Scientist: How can a binder grip a surface where nonpolar patches lie among charged side chains? That is the problem at this site on adenylyl-sulfate reductase.

The target sequence is: MDLEQTAIKRIQYAAEISETYYNAPLIVTYSGGKDSEVNLELTKRAGIDFEVQHNHTTADAPETVRHVRETFHRLELEGIQCTLNLPRYKWQPASIWGLIPSFGPPTRIFRWCCKIFKESGGKNRCVTTGVRWDESTGRKANRGALEAGRDNLFFDDNDESRKDFEACPIKGTTTINPIIEWKNSDVWSFARSEHLCMNPLYECGFSRVGCVGCPMAQKHRYDEFRRYPKYELNYRLAFGRMIKRRKAAGKPTQWKTADEVFDWWMEDKNLDGQIEFEGVK

The starting minibinder is: MKKKFTDEELKEFFQKEGFPLLYEIFEDKKDIEFFADQKTMLDLYKDDDAEDIEFTVMDVVDYLRRGVKEFLSEEYQEKLTDFYYKYFEKR

Computed backbone of the complex, before any changes:
């Protein structure tokens, strides 16, 4: 069975799980990146009931935000439900910059923004993602085609793995990764041959799309803030609020000013000295 | 054939119909830190070029109507929805 047909069969199985265990439509997670675009198209081809969810990070590039909005508008005209998931913190809506006073700067070591914004959707639902092994060695080691809960990974979609999954007594989030074995070249070949409307950032020299200034982008963050200087300003303002709130609470901080926080954050050094913040578990 | 907004008409639409609605909502909801912060961020973009204004206004309109609906009155929900579809009809 070819890559496309294998992915479609996985999506159809995900829809069966969603109906059987959750009594709800399958959720397609949609980031506006190339992998989620392919996953969305394959889901349309699978001929099953689904809805689409975007986890709003508040820090995605303007082009990505617009691309998601335009895609959702078209899907809604087709009768497909689209949800923009903006996370809650202490029962109120949250932005990445609004949470910095509580969690401190997000760093490569403490990526609280990913847990709160990118991984918060689809609780007690069956979801699909565009996750692939080819993305990194960590993805290959830790992710599979069928996933139930955080500690219950199934790497194969054979009858034995399905029996083990179906016997599981714990009902939580179920994740299926229909394109898990696709290479970068497979994704682009499909996208081009099928004339998919792709995120315009890929035509601007971006190989991946994500939050502007993400610590995982390391040295590329300087170019990103040069391109999106108002996102840099948002971080500097948030760091200023963080310093002011800590000062008012009599709590220590290694930084005197927002500029010191930003410089420390961009240099990506001395992370071992990062002060614990209230929001960190 | 439906007549689309020019760039000048679109900017006027955002300035006269978009920003006042958003500022009204944010002022009404200012006791919630998120909405107070969003007003501050909206202020950063209000004098920008039409493309930057379009991004800012439509991002805010979209997350208000899709992401935080339960914090809004039925009247605000209707006004946001009317604004959203008027934009798409003319863009």
């Amino acid at each position: 069975m070819d890559l496309e047909q294998t992915a479609i069969k996985r999506i159809q199985y995900a829809a069966e799980i969603s109906e059987t265990y959750y009594n709800a439509p399958l959720i397609v997670t949609y980031s506006g990146g190339k992998d989620s675009e392919v996953n969305l198209e394959l889901t349309k081809r699978a001929g099953i009931d689904f809805e689409v969810q975007h986890n709003h990070t508040t820090a995605d590039a303007p082009e990505t935000v617009r691309h998601v909005r335009e895609t959702f508008h078209r899907l809604e005209l087709e009768g497909i439900q689209c949800t923009l998931n903006l996370p809650r913190y202490k029962w109120q809506p949250a932005s990445i910059w609004g949470l910095i006073p509580s969690f401190g700067p997000p760093t490569r070591i403490f990526r609280w923004c990913c847990k709160i914004f990118k991984e918060s959707g689809g609780k007690n639902r069956c979801v699909t993602t565009g996750v692939r092994w080819d993305e990194s060695t960590g993805r290959k080691a830790n992710r599979g085609a069928l996933e139930a809960g955080r500690d219950n990974l199934f790497f194969d979609d054979n009858d034995e793995s399905r029996k083990d999954f179906e016997a599981c007594p714990i009902k939580g989030t179920t994740t299926i990764n229909p394109i898990i074995e696709w290479k970068n070249s497979d994704v682009w070949s499909f996208a081009r041959s099928e004339h998919l409307c792709m995120n315009p950032l890929y035509e601007c020299g971006f190989s991946r799309v994500g939050c502007v200034g993400c610590p995982m982008a390391q040295k590329h963050r300087y170019d990103e803030f040069r391109r999106y200087p108002k996102y840099e300003l948002n971080y500097r303002l948030a760091f200023g609020r963080m310093i002011k709130r800590r000062k008012a609470a009599g709590k220590p901080t290694q930084w005197k000013t927002a500029d010191e926080v930003f410089d420390w954050w961009m240099e990506d050094k001395n992370l071992d000295g990062q002060i614990e913040f209230e929001g960190v578990k | 054939m439906k007549k689309k907004f020019t760039d000048e008409e679109l900017k006027e639409f955002f300035q006269k119909e978009g920003f006042p609605l958003l500022y009204e909502i944010f002022e009404d909801k200012k006791d919630i830190e998120f909405f107070a912060d969003q007003k501050t961020m909206l202020d950063l973009y209000k004098d920008d070029d039409a493309e930057d204004i379009e991004f800012t206004v439509m991002d805010v309109v979209d997350y208000l109507r899709r992401g935080v609906k339960e914090f809004l009155s039925e009247e605000y929900q209707e006004k946001l929805t009317d604004f959203y579809y008027k934009y798409f009809e003319k863009r």

Colleague: Every structure and outcome here is predicted, with no binding measurements behind it. Each round changes the parent, meaning the best binder so far.

Scientist: What about p.Asp37Tyr with p.Arg91Lys? Asp37, in binder helix 2, grazes target Gly98 and Arg241, while the binder's terminal Arg91 has no steady partner.

Colleague: The pair is expected to reduce affinity. Tyr37 meets target Trp97, Asn234 and Arg241, and Lys91 pairs with target Glu70 but nears target Arg66. That repulsion, or polar contacts lost elsewhere, may outweigh the gains.

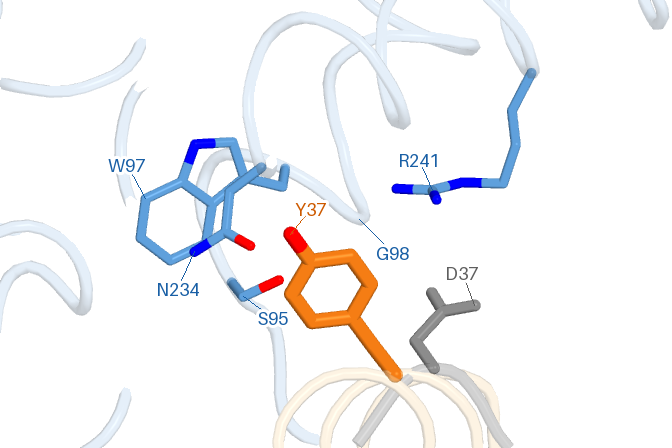
Binder p.Asp37Tyr near target Trp97, Asn234 and Arg241, with the old side chain gray, the new orange and target residues blue. Only one of the repeated predictions is pictured each time, with dashes for its possible hydrogen bonds; the discussion ignores those that don't recur across predictions.

Scientist: And p.Glu33Arg, p.Asp37Ser and p.Glu70Arg? The two glutamates form salt bridges with target Arg245 and Arg88, respectively.

Colleague: These are expected to reduce affinity sharply. No reliable binding pose emerges, plausibly because positive charges now face target arginines.

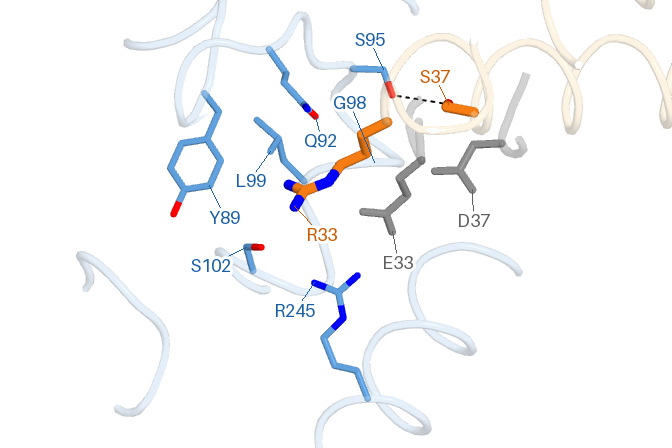
Binder p.Glu33Arg and p.Asp37Ser near target Ser95, Gly98 and Arg245.

Scientist: Binder Phe34, in helix 2, rests against target Leu86, Pro93, Ala94 and Ser95. What does p.Phe34Val do?

Colleague: Alone, it is expected to reduce affinity greatly, and the binder's placement becomes uncertain. Valine is probably too short to cover that patch.

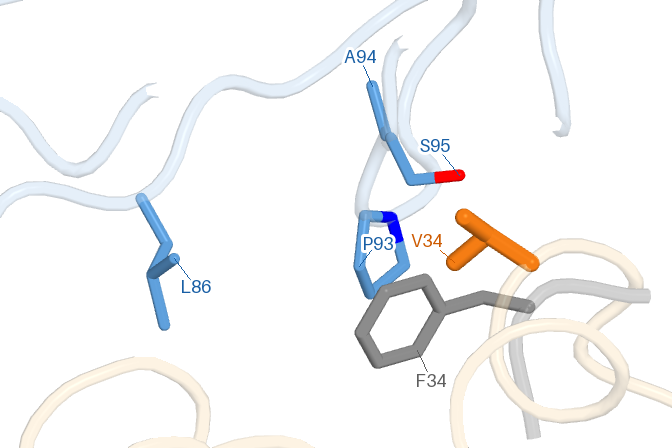
Binder p.Phe34Val beside target Leu86, Pro93 and Ala94.

Scientist: In helix 3, binder Phe55 touches target Pro62 and Val65. How does p.Phe55Tyr fare?

Colleague: Predicted affinity is essentially unchanged, so the parent stays. Tyrosine keeps target Pro62 and exchanges Val65 for Glu63 and Arg66, apparently an even trade.

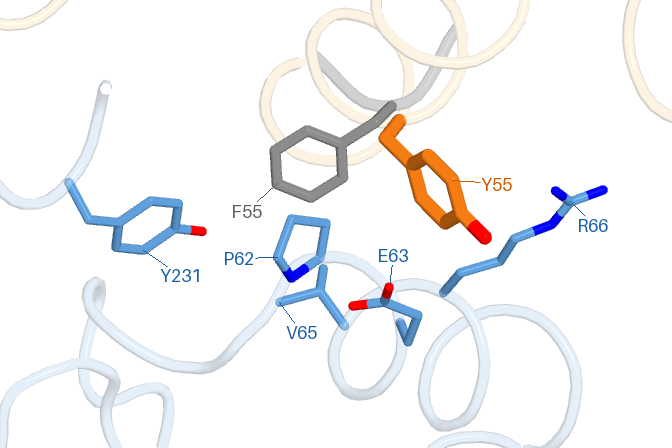
Binder p.Phe55Tyr among target Pro62, Glu63, Val65 and Arg66.

Scientist: Suppose p.Phe55Trp comes with p.Asp59Thr and p.Val60Ile? Binder Asp59 hydrogen-bonds to target His56 and touches target Val65, while Val60 has no lasting contact.

Colleague: This set is expected to enhance affinity and becomes the parent. Trp55 spans target Pro62 and Tyr231, Thr59 retains target Val65, and Ile60 stays unengaged. Binder Tyr63 also settles against target His56. The larger ring may help, but no change is isolated.

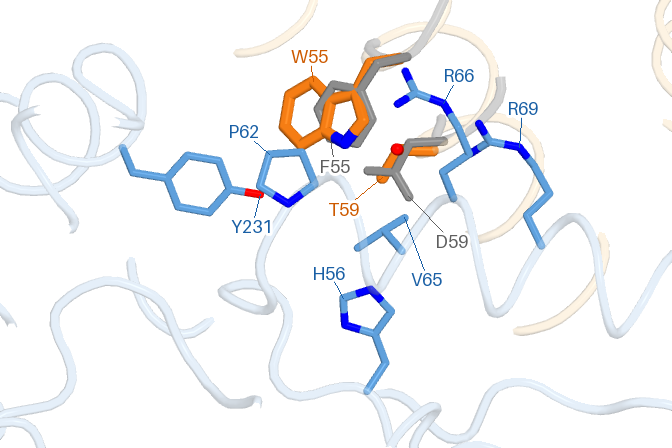
Binder p.Phe55Trp and p.Asp59Thr near target His56, Pro62, Val65 and Tyr231.

Scientist: What of p.Asp37Tyr and p.Arg91Lys on this parent? Here Asp37 brushes target Ser95 and Gly98, and Arg91 brushes target Glu70.

Colleague: Now they are expected to enhance affinity, and both carry forward. Tyr37 lies against target Trp97 and Arg241, Lys91 again pairs with target Glu70 near Arg66, and binder Tyr45 gains a hydrogen bond to the target's Lys230 backbone. The reversal suggests a dependence on the helix 3 changes, though the contacts don't fully explain it.

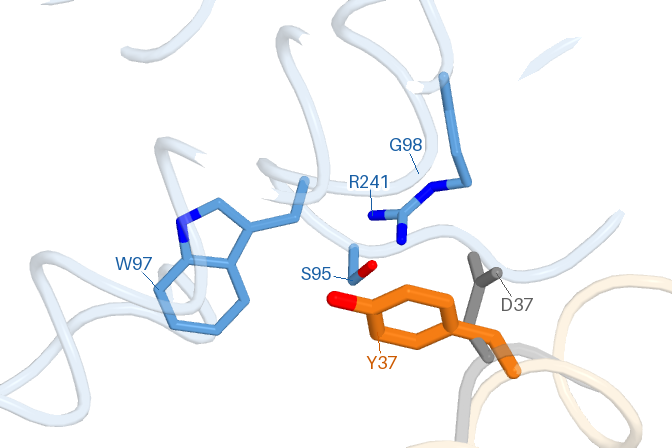
Binder p.Asp37Tyr near target Ser95, Trp97, Gly98 and Arg241.

Scientist: In helix 4, binder Tyr84 leans on target Arg69 and His73. What follows from p.Tyr84Glu?

Colleague: It is expected to enhance affinity, so it joins the parent. Glu84 only skims target Arg69, while binder Asp62 loses its salt bridge to that arginine and reaches target Leu84. These contacts offer no clear explanation.

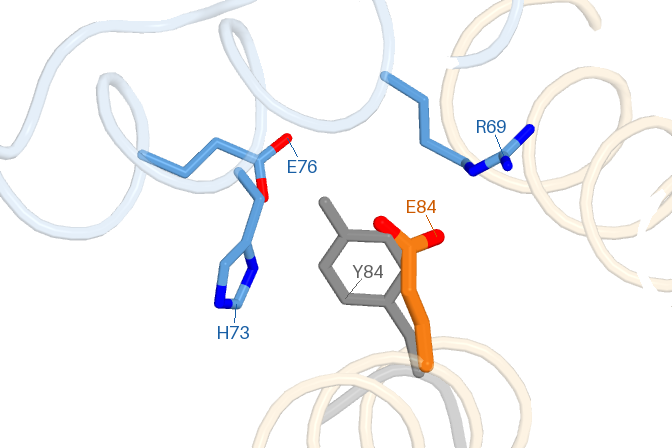
Binder p.Tyr84Glu beside target Arg69, His73 and Glu76.

Scientist: Consider p.Leu44Lys, p.Trp55Met and p.Thr59Asn. Leu44 grazes target Leu233, Asn234 and Leu237, and the other two cover target Pro62, Tyr231 and Val65.

Colleague: A large reduction in affinity is expected, with no dependable pose. Losing the ring and putting charge near target leucines could both contribute.

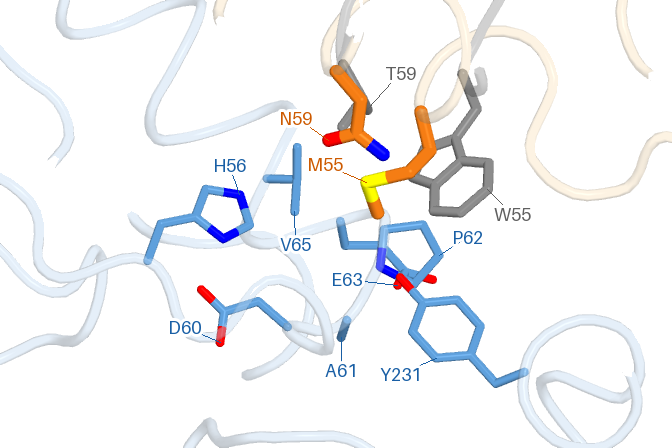
Binder p.Trp55Met and p.Thr59Asn, overlaid on the parent's pose, near target Pro62, Val65 and Tyr231.

Scientist: And p.Lys69Gln with p.Glu70Arg? Binder Lys69 has no regular partner, while binder Glu70 pairs with target Arg88.

Colleague: They are expected to reduce affinity severely, and the complex cannot be modelled confidently. Both rounds containing p.Glu70Arg fit repulsion from target Arg88, though neither isolates it.

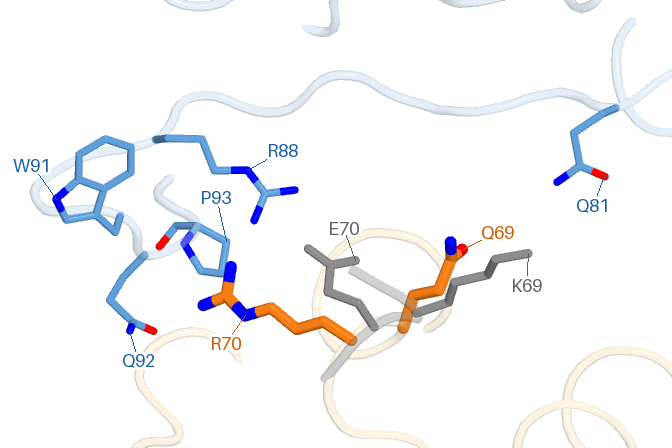
Binder p.Lys69Gln and p.Glu70Arg, overlaid on the parent's pose, near target Arg88 and Trp91.

Scientist: How about p.Phe34Tyr, p.Asp62Phe and p.Phe71Leu? Phe34 covers target Leu86, Pro93 and Ala94, Asp62 touches target Arg69 and Leu84, and Phe71 meets target Pro93.

Colleague: Together they are expected to reduce affinity. Tyr34 and Leu71 keep those partners, and Phe62 adds target Val65, Val68 and Phe72, but binder Asp52 loses its salt bridge to target Lys230. Perhaps extra packing cannot repay the lost charge attraction.

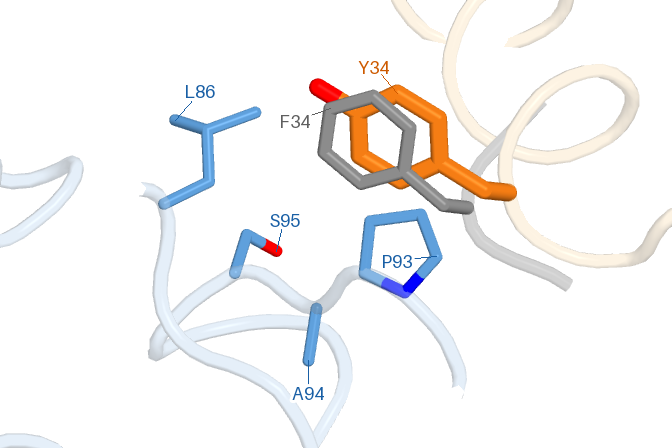
Binder p.Phe34Tyr beside target Leu86, Pro93 and Ala94.

Scientist: Binder Arg65 forms a salt bridge with target Glu76. What if p.Arg65Gln accompanies p.Phe71Asp, which replaces a ring on target Pro93?

Colleague: Expect a steep reduction in affinity. Gln65 disengages, and Asp71 leaves the proline to pair with target Arg88. The new salt bridge seemingly cannot cover the losses.

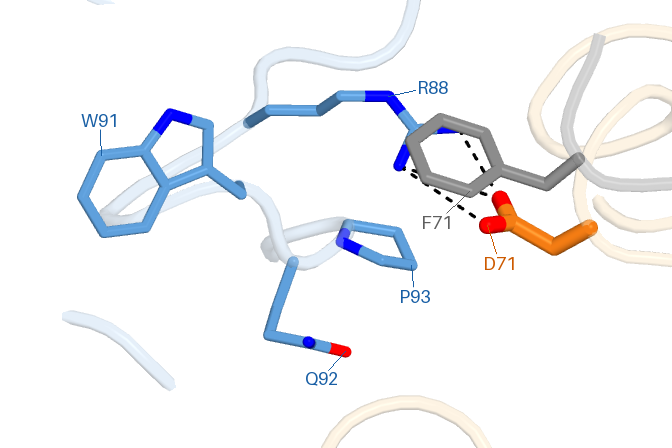
Binder p.Phe71Asp near target Arg88 and Pro93.

Scientist: Take p.Tyr45Gln, p.Tyr63Gln and p.Arg65Lys. Tyr45 hydrogen-bonds to target Lys230 and Asn234, Tyr63 contacts target His56 and Leu86, and Arg65 pairs with target Glu76.

Colleague: This combination is expected to reduce affinity greatly. Gln45 still touches target Lys230 but loses both hydrogen bonds, and Lys65 finds no steady partner. Gln63 keeps its neighbors and hydrogen-bonds to target His56, yet binder Arg66 loses its backbone bond with target Leu84. Reach and geometry probably matter alongside charge.

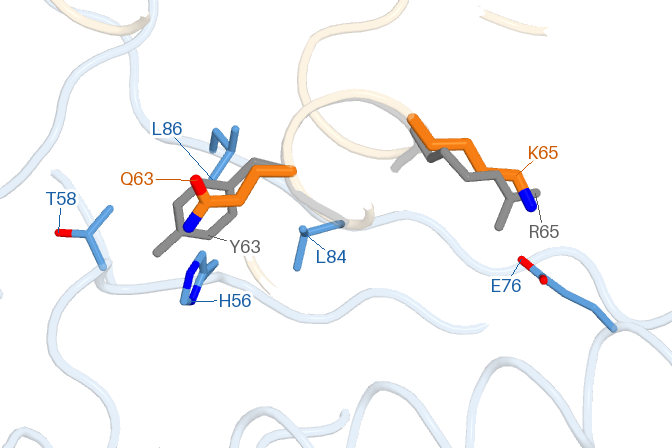
Binder p.Tyr63Gln and p.Arg65Lys near target His56, Glu76, Leu84 and Leu86.

Scientist: What about p.Tyr37Phe, p.Leu44Gln and p.Arg65Gln? Tyr37 touches target Ser95, Trp97 and Arg241, Leu44 skims the target's Leu233 region, and Arg65 holds target Glu76.

Colleague: They are expected to reduce affinity strongly, leaving no trustworthy pose. All three rounds replacing binder Arg65 fare badly, which hints that its salt bridge matters, but each includes other changes.

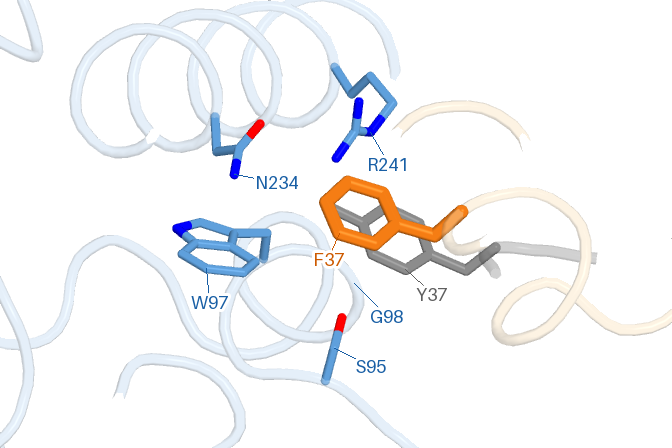
Binder p.Tyr37Phe near target Ser95, Trp97 and Arg241.

Scientist: Binder Glu84 lightly touches target Arg69. What does p.Glu84Ser do?

Colleague: Affinity is expected to stay about level, and the parent keeps Glu84. Serine makes no steady contact, so the earlier gain may owe more to removing tyrosine than to adding charge.

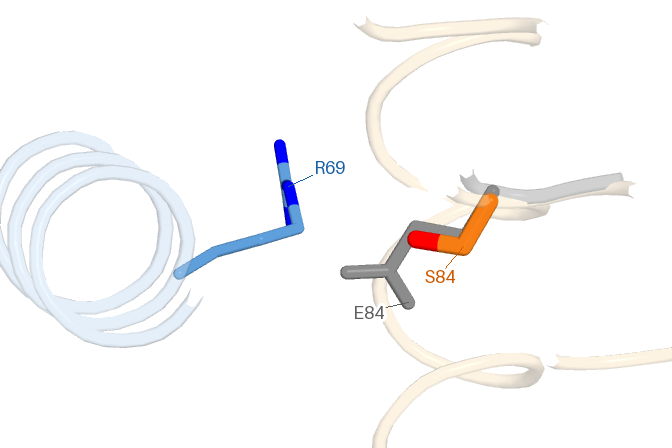
Binder p.Glu84Ser beside target Arg69.

Scientist: And p.Phe34Trp with p.Tyr45Leu? Phe34 sits on target Leu86, Pro93 and Ala94, while Tyr45 bonds to target Lys230 and Asn234.

Colleague: The expected effect is much reduced affinity. Trp34 keeps the same partners, whereas Leu45 loses contact. The missing hydrogen bonds are a plausible cause, though tryptophan's bulk could also hurt.

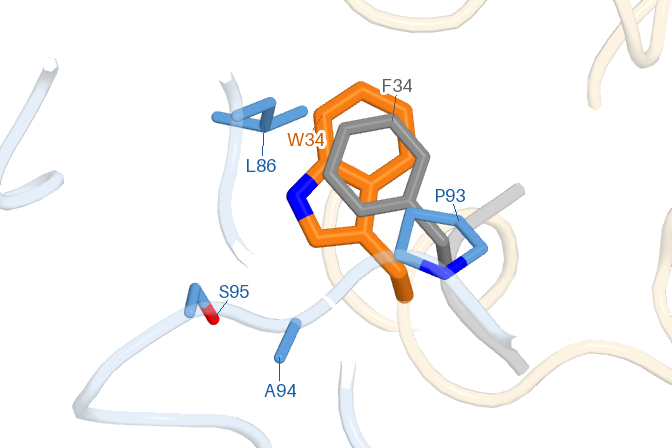
Binder p.Phe34Trp beside target Leu86, Pro93 and Ala94.

Scientist: Which design is best overall?

Colleague: The one carrying p.Asp37Tyr, p.Phe55Trp, p.Asp59Thr, p.Val60Ile, p.Tyr84Glu and p.Arg91Lys, which together are expected to enhance affinity greatly over the start.

Its sequence is: MKKKFTDEELKEFFQKEGFPLLYEIFEDKKDIEFFAYQKTMLDLYKDDDAEDIEWTVMTIVDYLRRGVKEFLSEEYQEKLTDFEYKYFEKK

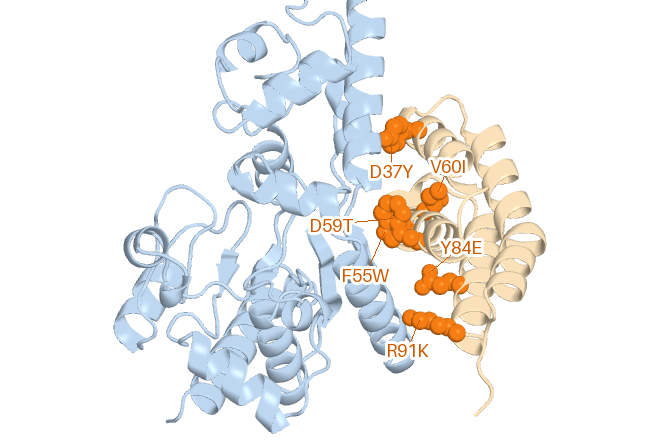
The final complex, with the target pale blue, the binder pale orange and side chains that differ from the start as orange spheres.

Scientist: So what does this target want from a binder?

Colleague: The predictions favor aromatic packing bordered by complementary charges. The clearest case is binder Phe34 on target Leu86 and Pro93. Grouped changes also support Phe71 on that proline, Trp55 on target Pro62 and Tyr231, Tyr45 bonding to target Lys230 and Asn234, and, depending on the parent, Tyr37 on target Trp97.

Among charges, they favor binder Glu70 opposite target Arg88, binder Arg65 opposite target Glu76, and acidic side chains near target Lys230. At binder position 84, glutamate or serine is preferred to tyrosine. They argue against shrinking Phe34 to valine, replacing the key rings with polar side chains, and facing target arginines with more arginines.